Side-chain swaps in a minibinder for NADH-quinone oxidoreductase subunit C

Target, bacterial NADH-quinone oxidoreductase subunit C: MNTALSTLKNKFPGISEEAATGCQIVPAQDIKEACLFLKESLGFAHLMCLTSIDYKDNLALVYNLYSYKAKEKAALKVFLDRNNPAVDSVAEIWRGADWHEREAFDMMGINFLGHPDLRRILLPDDWTGHPLRKDYAREGLEPMPHI

Starting minibinder: SERELRIRVLTASLRRVIKRFDSLSEDDKFNAKELLGQRIDAAEAGGGVPEEFREAAQEFQAVIAEWEQ

In silico complex, binder last:
């Protein structure tokens, strides 16, 4: 873990560590290249999950990655502007990212640039808004409809 | 709470995917298994899930088990 993270930080000097979680905070413009480096150069072949978070001031994505070769985990966190949240897709890097990214788009409205089929998958097509956003009910929107 | 909301959304998502599972492409079936399986495991690890969630999760797992036959 420390060796892989040290190598990552040397390659991407804008990366810092969130002490409370151990997440490596990656600038949004670097996320795809950092993920590719982790997979191709450091053996992180497995995306365990991708989780979206609304911190009110901004949005975040957490990428939980695993290397079978090194028997190590890595957690990357990206902060996104909540009014125009966009980041490069990593679906071409890990097959399993496809629906994780679609979930985040569906629930939080995060745009994944270059995703091959970014559309709602978990909510009905006619659903308005992104229900896991903290401001979802604040604008007078109805509570979640019957599904 | 945010956790309760996420579980309610997950329950609805499971039911929606279950209904249309047979019409998904093989790639989409694989991705549904990977995403929703992980979300079920995370929710159950936190404990205290509602019965309707548990029912939807069990049905989804059964659908996946049949598909993998």
């Amino acid at each position: 873990m420390n060796t892989a993270l040290s190598t990552l930080k040397n390659k991407f000097p804008g990366i810092s560590e969130e002490a409370a979680t151990g997440c490596q905070i990656v600038p949004a413009q670097d996320i795809k290249e950092a993920c590719l480096f982790l997979k191709e150069s450091l053996g992180f072949a497995h995306l365990m999950c991708l989780t979206s978070i609304d911190y009110k001031d901004n949005l975040a994505l957490v990428y939980n990655l695993y290397s079978y070769k090194a028997k190590e985990k890595a957690a990357l966190k990206v902060f996104l502007d909540r009014n125009n949240p966009a980041v490069d897709s990593v679906a071409e890097i890990w097959r399993g990212a496809d629906w994780h990214e679609r979930e985040a788009f569906d629930m939080m409205g995060i745009n994944f640039l270059g995703h091959p089929d970014l559309r709602r998958i978990l909510l009905p097509d006619d659903w308005t808004g992104h229900p896991l956003r903290k401001d979802y009910a604040r604008e007078g929107l109805e509570p979640m409809p019957h599904i | 709470s945010e956790r309760e909301l996420r579980i309610r959304v997950l329950t609805a998502s499971l039911r929606r995917v279950i209904k249309r599972f047979d019409s998904l492409s093989e790639d989409d079936k694989f991705n549904a298994k990977e995403l929703l399986g992980q979300r079920i495991d995370a929710a159950e690890a936190g404990g205290g899930v509602p019965e309707e969630f548990r029912e939807a999760a069990q049905e989804f797992q059964a659908v996946i088990a049949e598909w993998e036959q």

Every structure and binding outcome here is a computational prediction rather than a measurement.

1. The binder's Ala12, in its first helix, rests against target Ile147. What does swapping alanine 12 to glutamine do? Predicted affinity is essentially unchanged, so the starting design remains the current lead. Glutamine meets the same isoleucine, its polar tip apparently adding little.

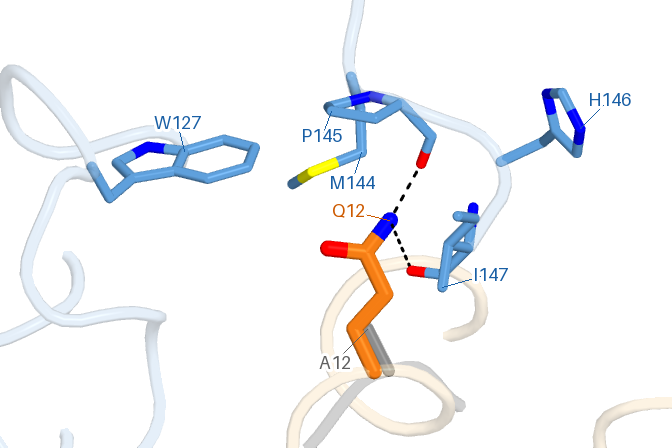
Alanine 12 (old, gray) to glutamine (new, orange), with target Trp127, Met144, Pro145 and Ile147 in blue. Each close-up shows one of several predicted models, with close polar atoms joined by dashes; only those that persist from model to model count as bonds in the text.

2. Binder Val9 touches target Met107 and Met144, while Asn31, in the binder's second helix, touches target Asp98 and Trp99. What follows from valine 9 to alanine plus asparagine 31 to serine? The pair is predicted to be very damaging. No reliable complex emerges, perhaps because both smaller side chains leave gaps.

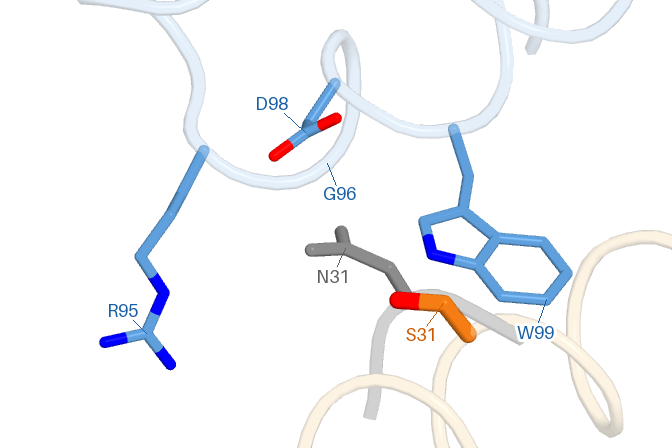
Asparagine 31 to serine, near target Arg95, Asp98 and Trp99.

3. Binder Ala12 contacts target Ile147, and binder Glu26 grazes target Arg95. How does alanine 12 to lysine fare alongside glutamate 26 to aspartate? Both together are predicted to be tolerated, but the current lead stays. Lysine finds no lasting partner and aspartate still only grazes Arg95, suggesting neither original residue contributes much.

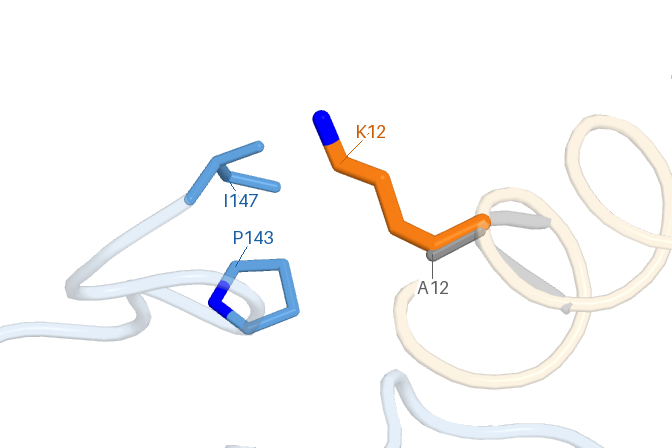
Alanine 12 to lysine, near target Pro143 and Ile147.

4. With binder Ala12 against target Ile147, what about alanine 12 to valine? The predicted effect is neutral, and the swap is not kept. Valine only brushes target Leu123 and Pro145, so it may be too short to bury much surface. Binder Arg6 also loses its hydrogen bond to the backbone of target Ser52.

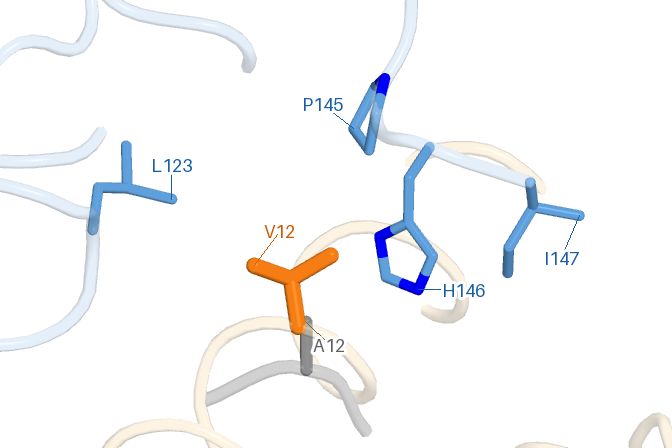
Alanine 12 to valine, near target Leu123, Pro145 and Ile147.

5. In the binder's second helix, Phe30 lies on target Arg95, and Leu35 on target Trp99, His100 and Glu103. What comes of phenylalanine 30 to glutamine with leucine 35 to asparagine? Predicted affinity decreases sharply. The binder has no dependable placement, possibly because polar amides replace two nonpolar contacts, though their separate effects are unknown.

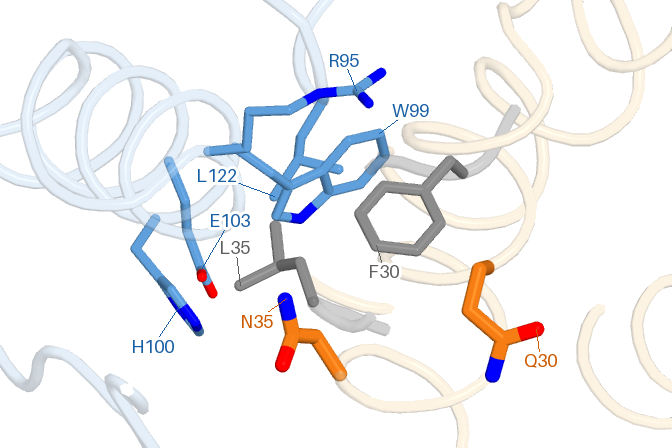
Leucine 35 to asparagine and phenylalanine 30 to glutamine, near target Arg95, Trp99, His100 and Glu103.

6. Binder Arg20 hydrogen-bonds to the backbone of target Ile121, and binder Leu35 sits against target Trp99, His100 and Glu103. How does the design take arginine 20 to histidine and leucine 35 to isoleucine? The predicted effect is strongly negative, with no trustworthy bound structure. Isoleucine branches closer to the backbone and may fit poorly, but histidine could also be responsible.

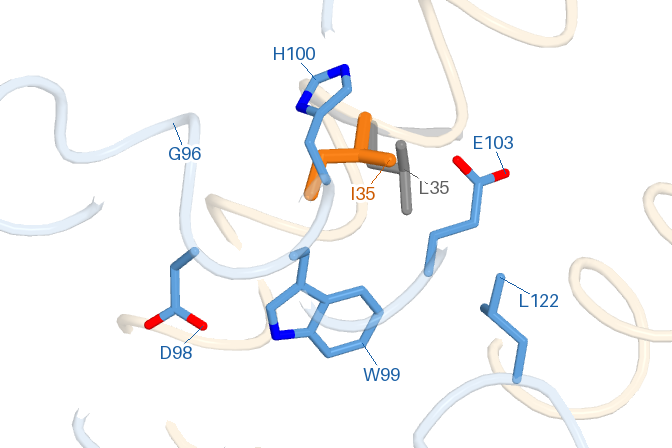
Leucine 35 to isoleucine, overlaid on the earlier complex, near target Trp99, His100 and Glu103.

7. Binder Gln38 touches Cys49 in a target strand. What is the effect of glutamine 38 to phenylalanine? This swap is predicted to be damaging. The ring touches the same cysteine and gains no other partner, so the contacts leave the decline unexplained.

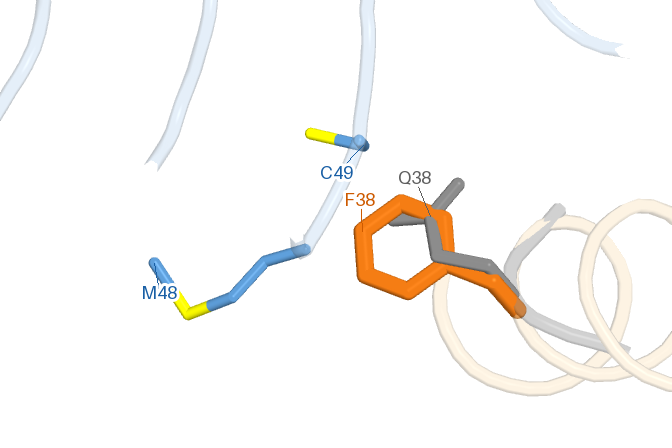
Glutamine 38 to phenylalanine, near target Met48 and Cys49.

8. Binder Ala12 meets target Ile147, while binder Arg20 bonds to the backbone of target Ile121. What happens with alanine 12 to leucine and arginine 20 to leucine? Predicted affinity increases, and this design becomes the current lead. Leu12 reaches target Trp127 as well as Ile147, while Leu20 only skims Ile121. Binder Ser13 and Arg16 gain hydrogen bonds to the backbone of target Leu122 and Ile121, respectively, although binder Arg6 and Gln38 each lose a contact. Better nonpolar packing may contribute, but neither swap is tested alone.

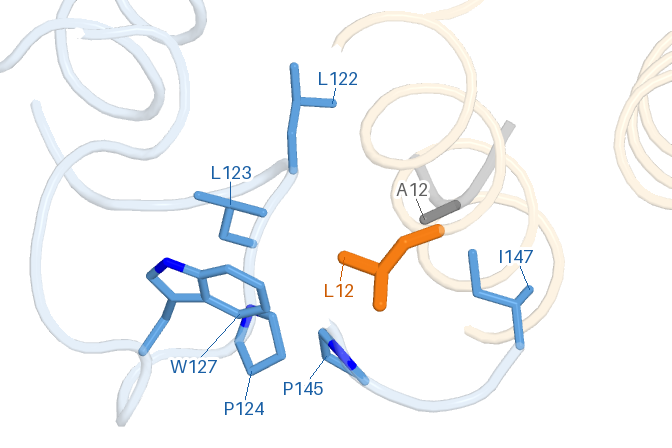
Alanine 12 to leucine, near target Leu123, Trp127 and Ile147.

9. Binder Leu12 now lies against target Trp127 and Ile147. What does leucine 12 to lysine do? A large decrease in affinity is predicted. Lysine keeps both partners, but binder Thr11 loses touch with Ile147. A charge probably suits this greasy patch less than leucine does. In round 3, lysine replaced only alanine and made no lasting contact, so there was presumably less to lose.

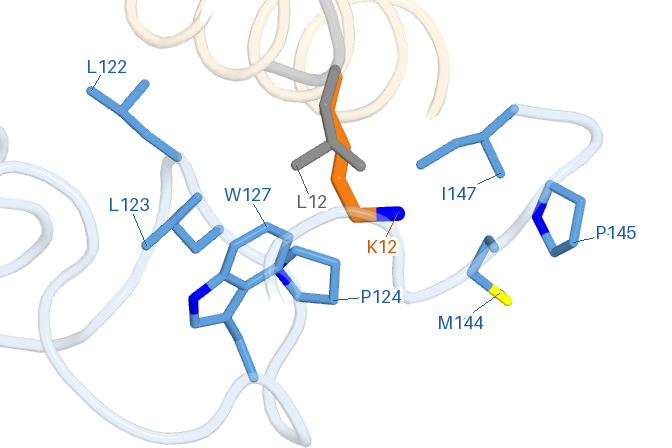
Leucine 12 to lysine, near target Trp127, Met144 and Ile147.

10. Binder Glu2 forms a salt bridge with target Lys134, and binder Leu35 contacts target Trp99, His100 and Glu103. What results from glutamate 2 to valine with leucine 35 to phenylalanine? The combination is predicted to be highly damaging. Valine holds no contact. Phenylalanine adds target Leu122 and binder Arg39 bonds to His100, but binder Leu24 leaves Trp99. The lost salt bridge, crowding by the ring, or both may be responsible.

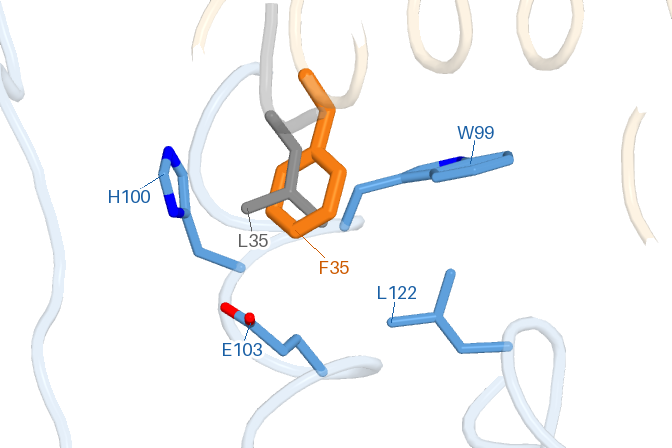
Leucine 35 to phenylalanine, near target Trp99, His100, Glu103 and Leu122.

11. Binder Asp28 hydrogen-bonds to target Trp99 but sits near the like-charged target Asp98, and binder Leu35 adjoins target Trp99, His100 and Glu103. How do aspartate 28 to isoleucine and leucine 35 to glutamate turn out? Their predicted effect is severely negative, and no credible complex is found. Isoleucine's side chain cannot make the hydrogen bond, and the new glutamate may repel Glu103.

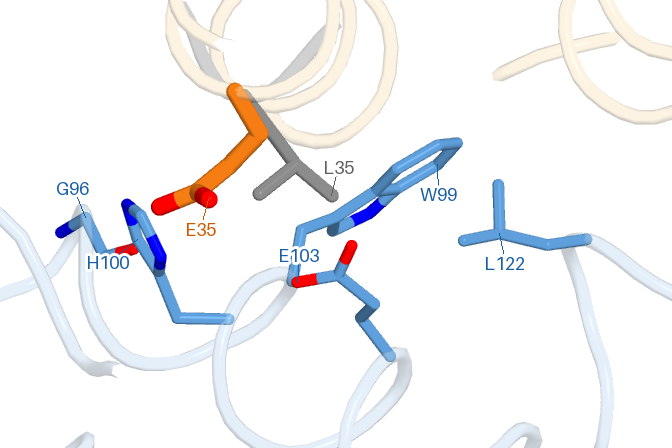
Leucine 35 to glutamate, overlaid on the earlier complex, near target Trp99, His100 and Glu103.

12. Binder Val9 touches target Met107, Pro131 and Met144, and binder Phe30 covers target Arg95. What about valine 9 to leucine together with phenylalanine 30 to isoleucine? The pair is predicted to be highly advantageous and joins the current lead. Leu9 keeps Met107 and Pro131 and trades Met144 for target Trp127 and Leu132, while Ile30 has no stable contact. Binder Leu5 and Thr11 each lose a partner. Fuller packing of this hydrophobic patch is a plausible cause, though the swaps are not separated.

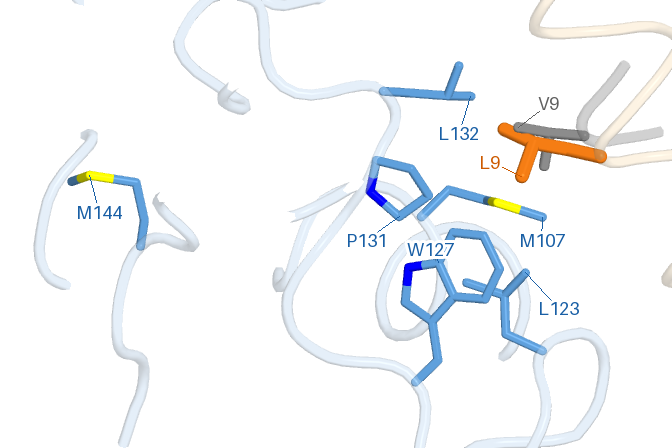
Valine 9 to leucine, near target Met107, Trp127, Pro131 and Leu132.

13. Binder Ser13 nestles against target Leu122 and hydrogen-bonds to its backbone. What follows from serine 13 to aspartate? Predicted affinity decreases steeply, with no convincing bound arrangement. A larger, charged group is probably costly to bury here, and it cannot donate a hydrogen bond as serine's hydroxyl can.

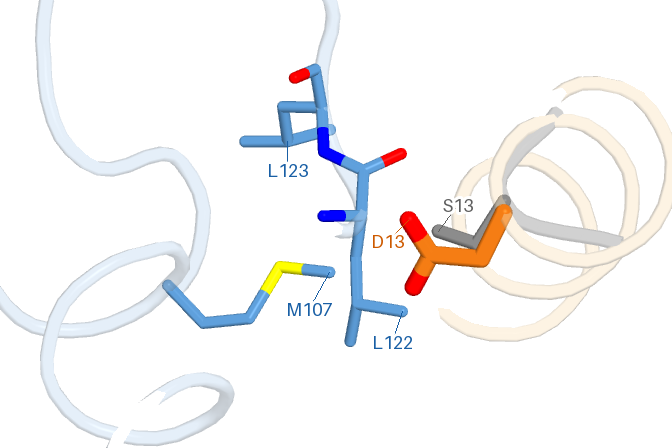
Serine 13 to aspartate, overlaid on the earlier complex, near target Met107, Leu122 and Leu123.

14. Binder Asn31 leans on target Trp99, and binder Leu36 just reaches target Leu122. How does asparagine 31 to serine fare with leucine 36 to isoleucine? The predicted effect is negative. Both positions keep their partners, so the contacts offer no clear explanation. Serine 31 also features in round 2, making it a suspect, but it is never tried alone.

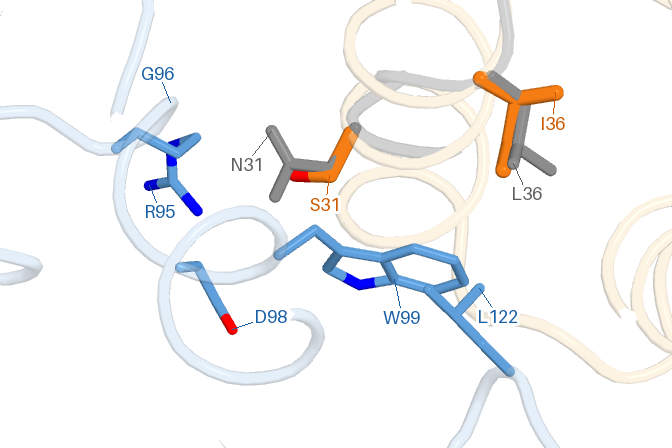
Asparagine 31 to serine and leucine 36 to isoleucine, near target Asp98, Trp99 and Leu122.

15. Binder Asp27 lies against target Arg95 and forms a salt bridge with it. What does aspartate 27 to glutamate do? It is predicted to be tolerated, without displacing the current lead. The salt bridge survives, suggesting that the flexible arginine accommodates either length of acid.

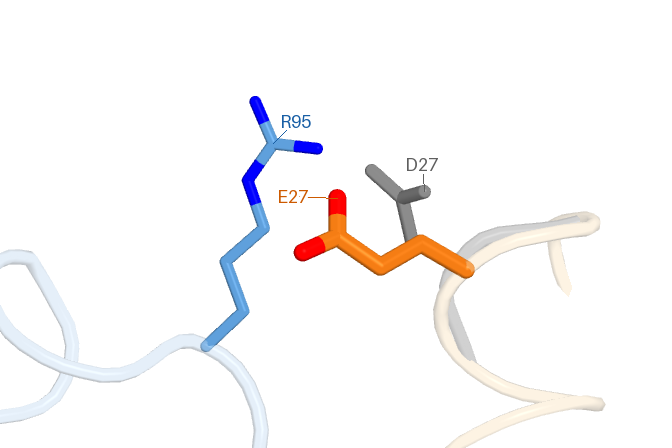
Aspartate 27 to glutamate, near target Arg95.

16. Binder Ala32 sits against target Trp99. What comes of alanine 32 to tyrosine? Predicted affinity decreases. Tyrosine keeps Trp99 and adds packing and a hydrogen bond at target Ile121. However, binder Leu9 loses target Met107, and binder Arg16 loses its bonds to target Leu123 and Asp125. The bulky ring may nudge the first helix out of place.

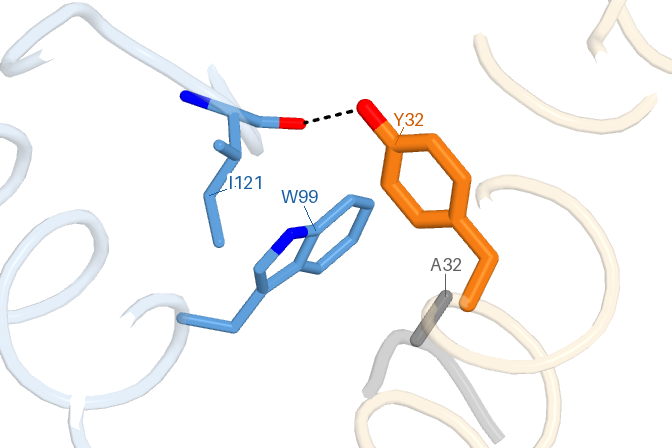
Alanine 32 to tyrosine, near target Trp99 and Ile121.

17. Binder Glu34, in the second helix, makes only glancing contact with target Gly96. What is the effect of glutamate 34 to leucine? The swap is predicted to be advantageous and enters the current lead. Leucine settles against target Arg95, probably using the nonpolar stretch of that side chain. Elsewhere in the binder, Arg6 regains its bond to target Ser52 and Leu12 reaches target Met144, while Ser13 and Gln38 lose hydrogen bonds and Asp28 nears the like-charged target Asp117.

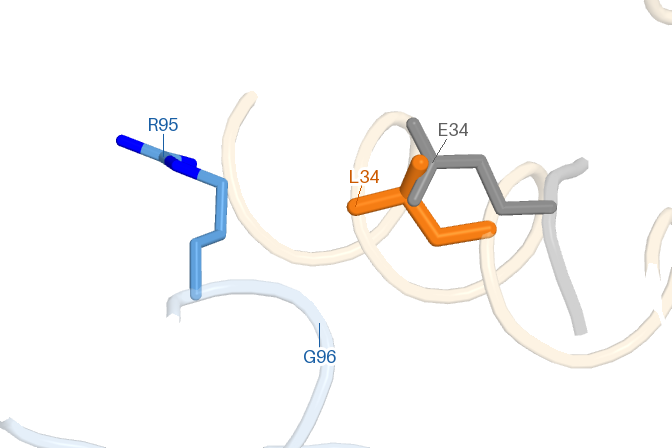
Glutamate 34 to leucine, near target Arg95 and Gly96.

18. Binder Leu20 touches target Ile121, while binder Arg39 pairs with target Glu103 and bonds to the backbone of target Leu50. How do leucine 20 to methionine and arginine 39 to valine fare? They are predicted to be severely damaging, leaving the binder's position uncertain. Valine can make neither of arginine's polar interactions, the likelier cause, though methionine may contribute.

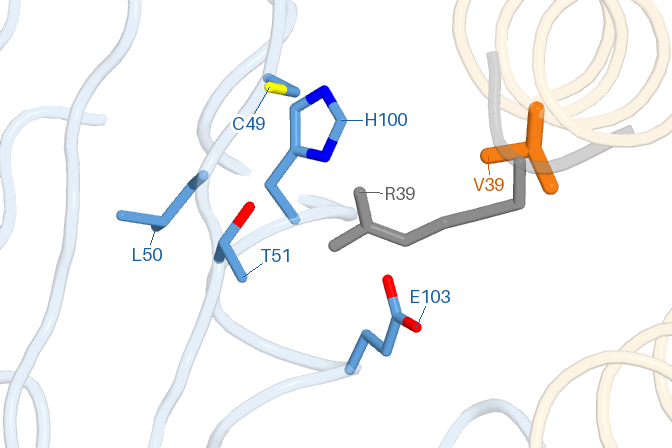
Arginine 39 to valine, near target Leu50, His100 and Glu103.

19. Binder Glu2 pairs with target Lys134, whereas Glu52, in the binder's third helix, has no regular target contact. What happens with glutamate 2 to tryptophan and glutamate 52 to alanine? The predicted effect is strongly negative, and no reliable complex forms. As in round 10, losing the salt bridge may matter, but an indirect effect of Ala52 remains possible.

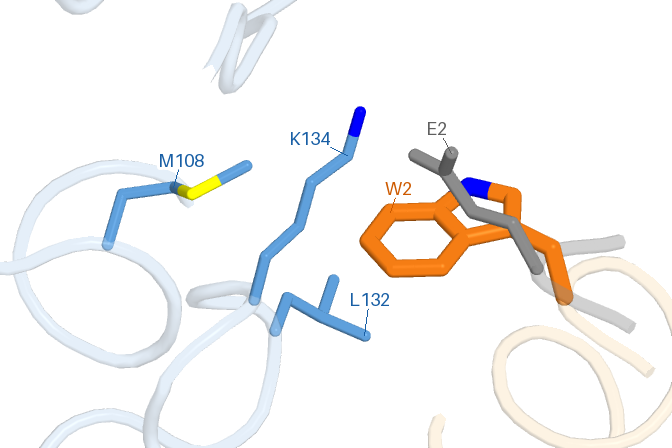
Glutamate 2 to tryptophan, near target Met108, Leu132 and Lys134.

The best design overall comes from round 17, with leucines at positions 9, 12, 20 and 34 and isoleucine at 30. Its complex is confidently modelled, and its predicted affinity is far above that of the starting design.

Final minibinder: SERELRIRLLTLSLRRVIKLFDSLSEDDKINAKLLLGQRIDAAEAGGGVPEEFREAAQEFQAVIAEWEQ

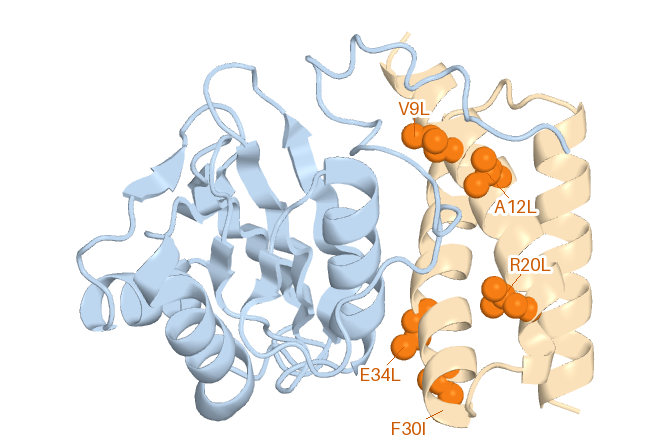
The final complex, with the target pale blue, the binder pale orange and the changed side chains as orange spheres.

On the binder's first helix, the predictions favor leucines at 9 and 12 for the target's hydrophobic patch around Met107, Leu123, Trp127 and Leu132. They favor a small, uncharged residue at 13 against target Leu122, and accept leucine at 20 beside target Ile121. Binder Arg16 adds polar links to Ile121 and target Asp125.

On the second helix, they favor surrounding target Trp99 with binder Asp28, Asn31, a small Ala32 and Leu35. Every replacement at 35 accompanies a large predicted loss, though always with a second swap. Target Arg95 suits an acid at binder position 27 and leucine at 34. The salt bridges from binder Glu2 to target Lys134 and binder Arg39 to target Glu103 also look worth keeping, again on evidence from paired swaps. The predictions argue against lysine in place of the binder's Leu12, aspartate at 13, and aromatic rings at 32 or 38.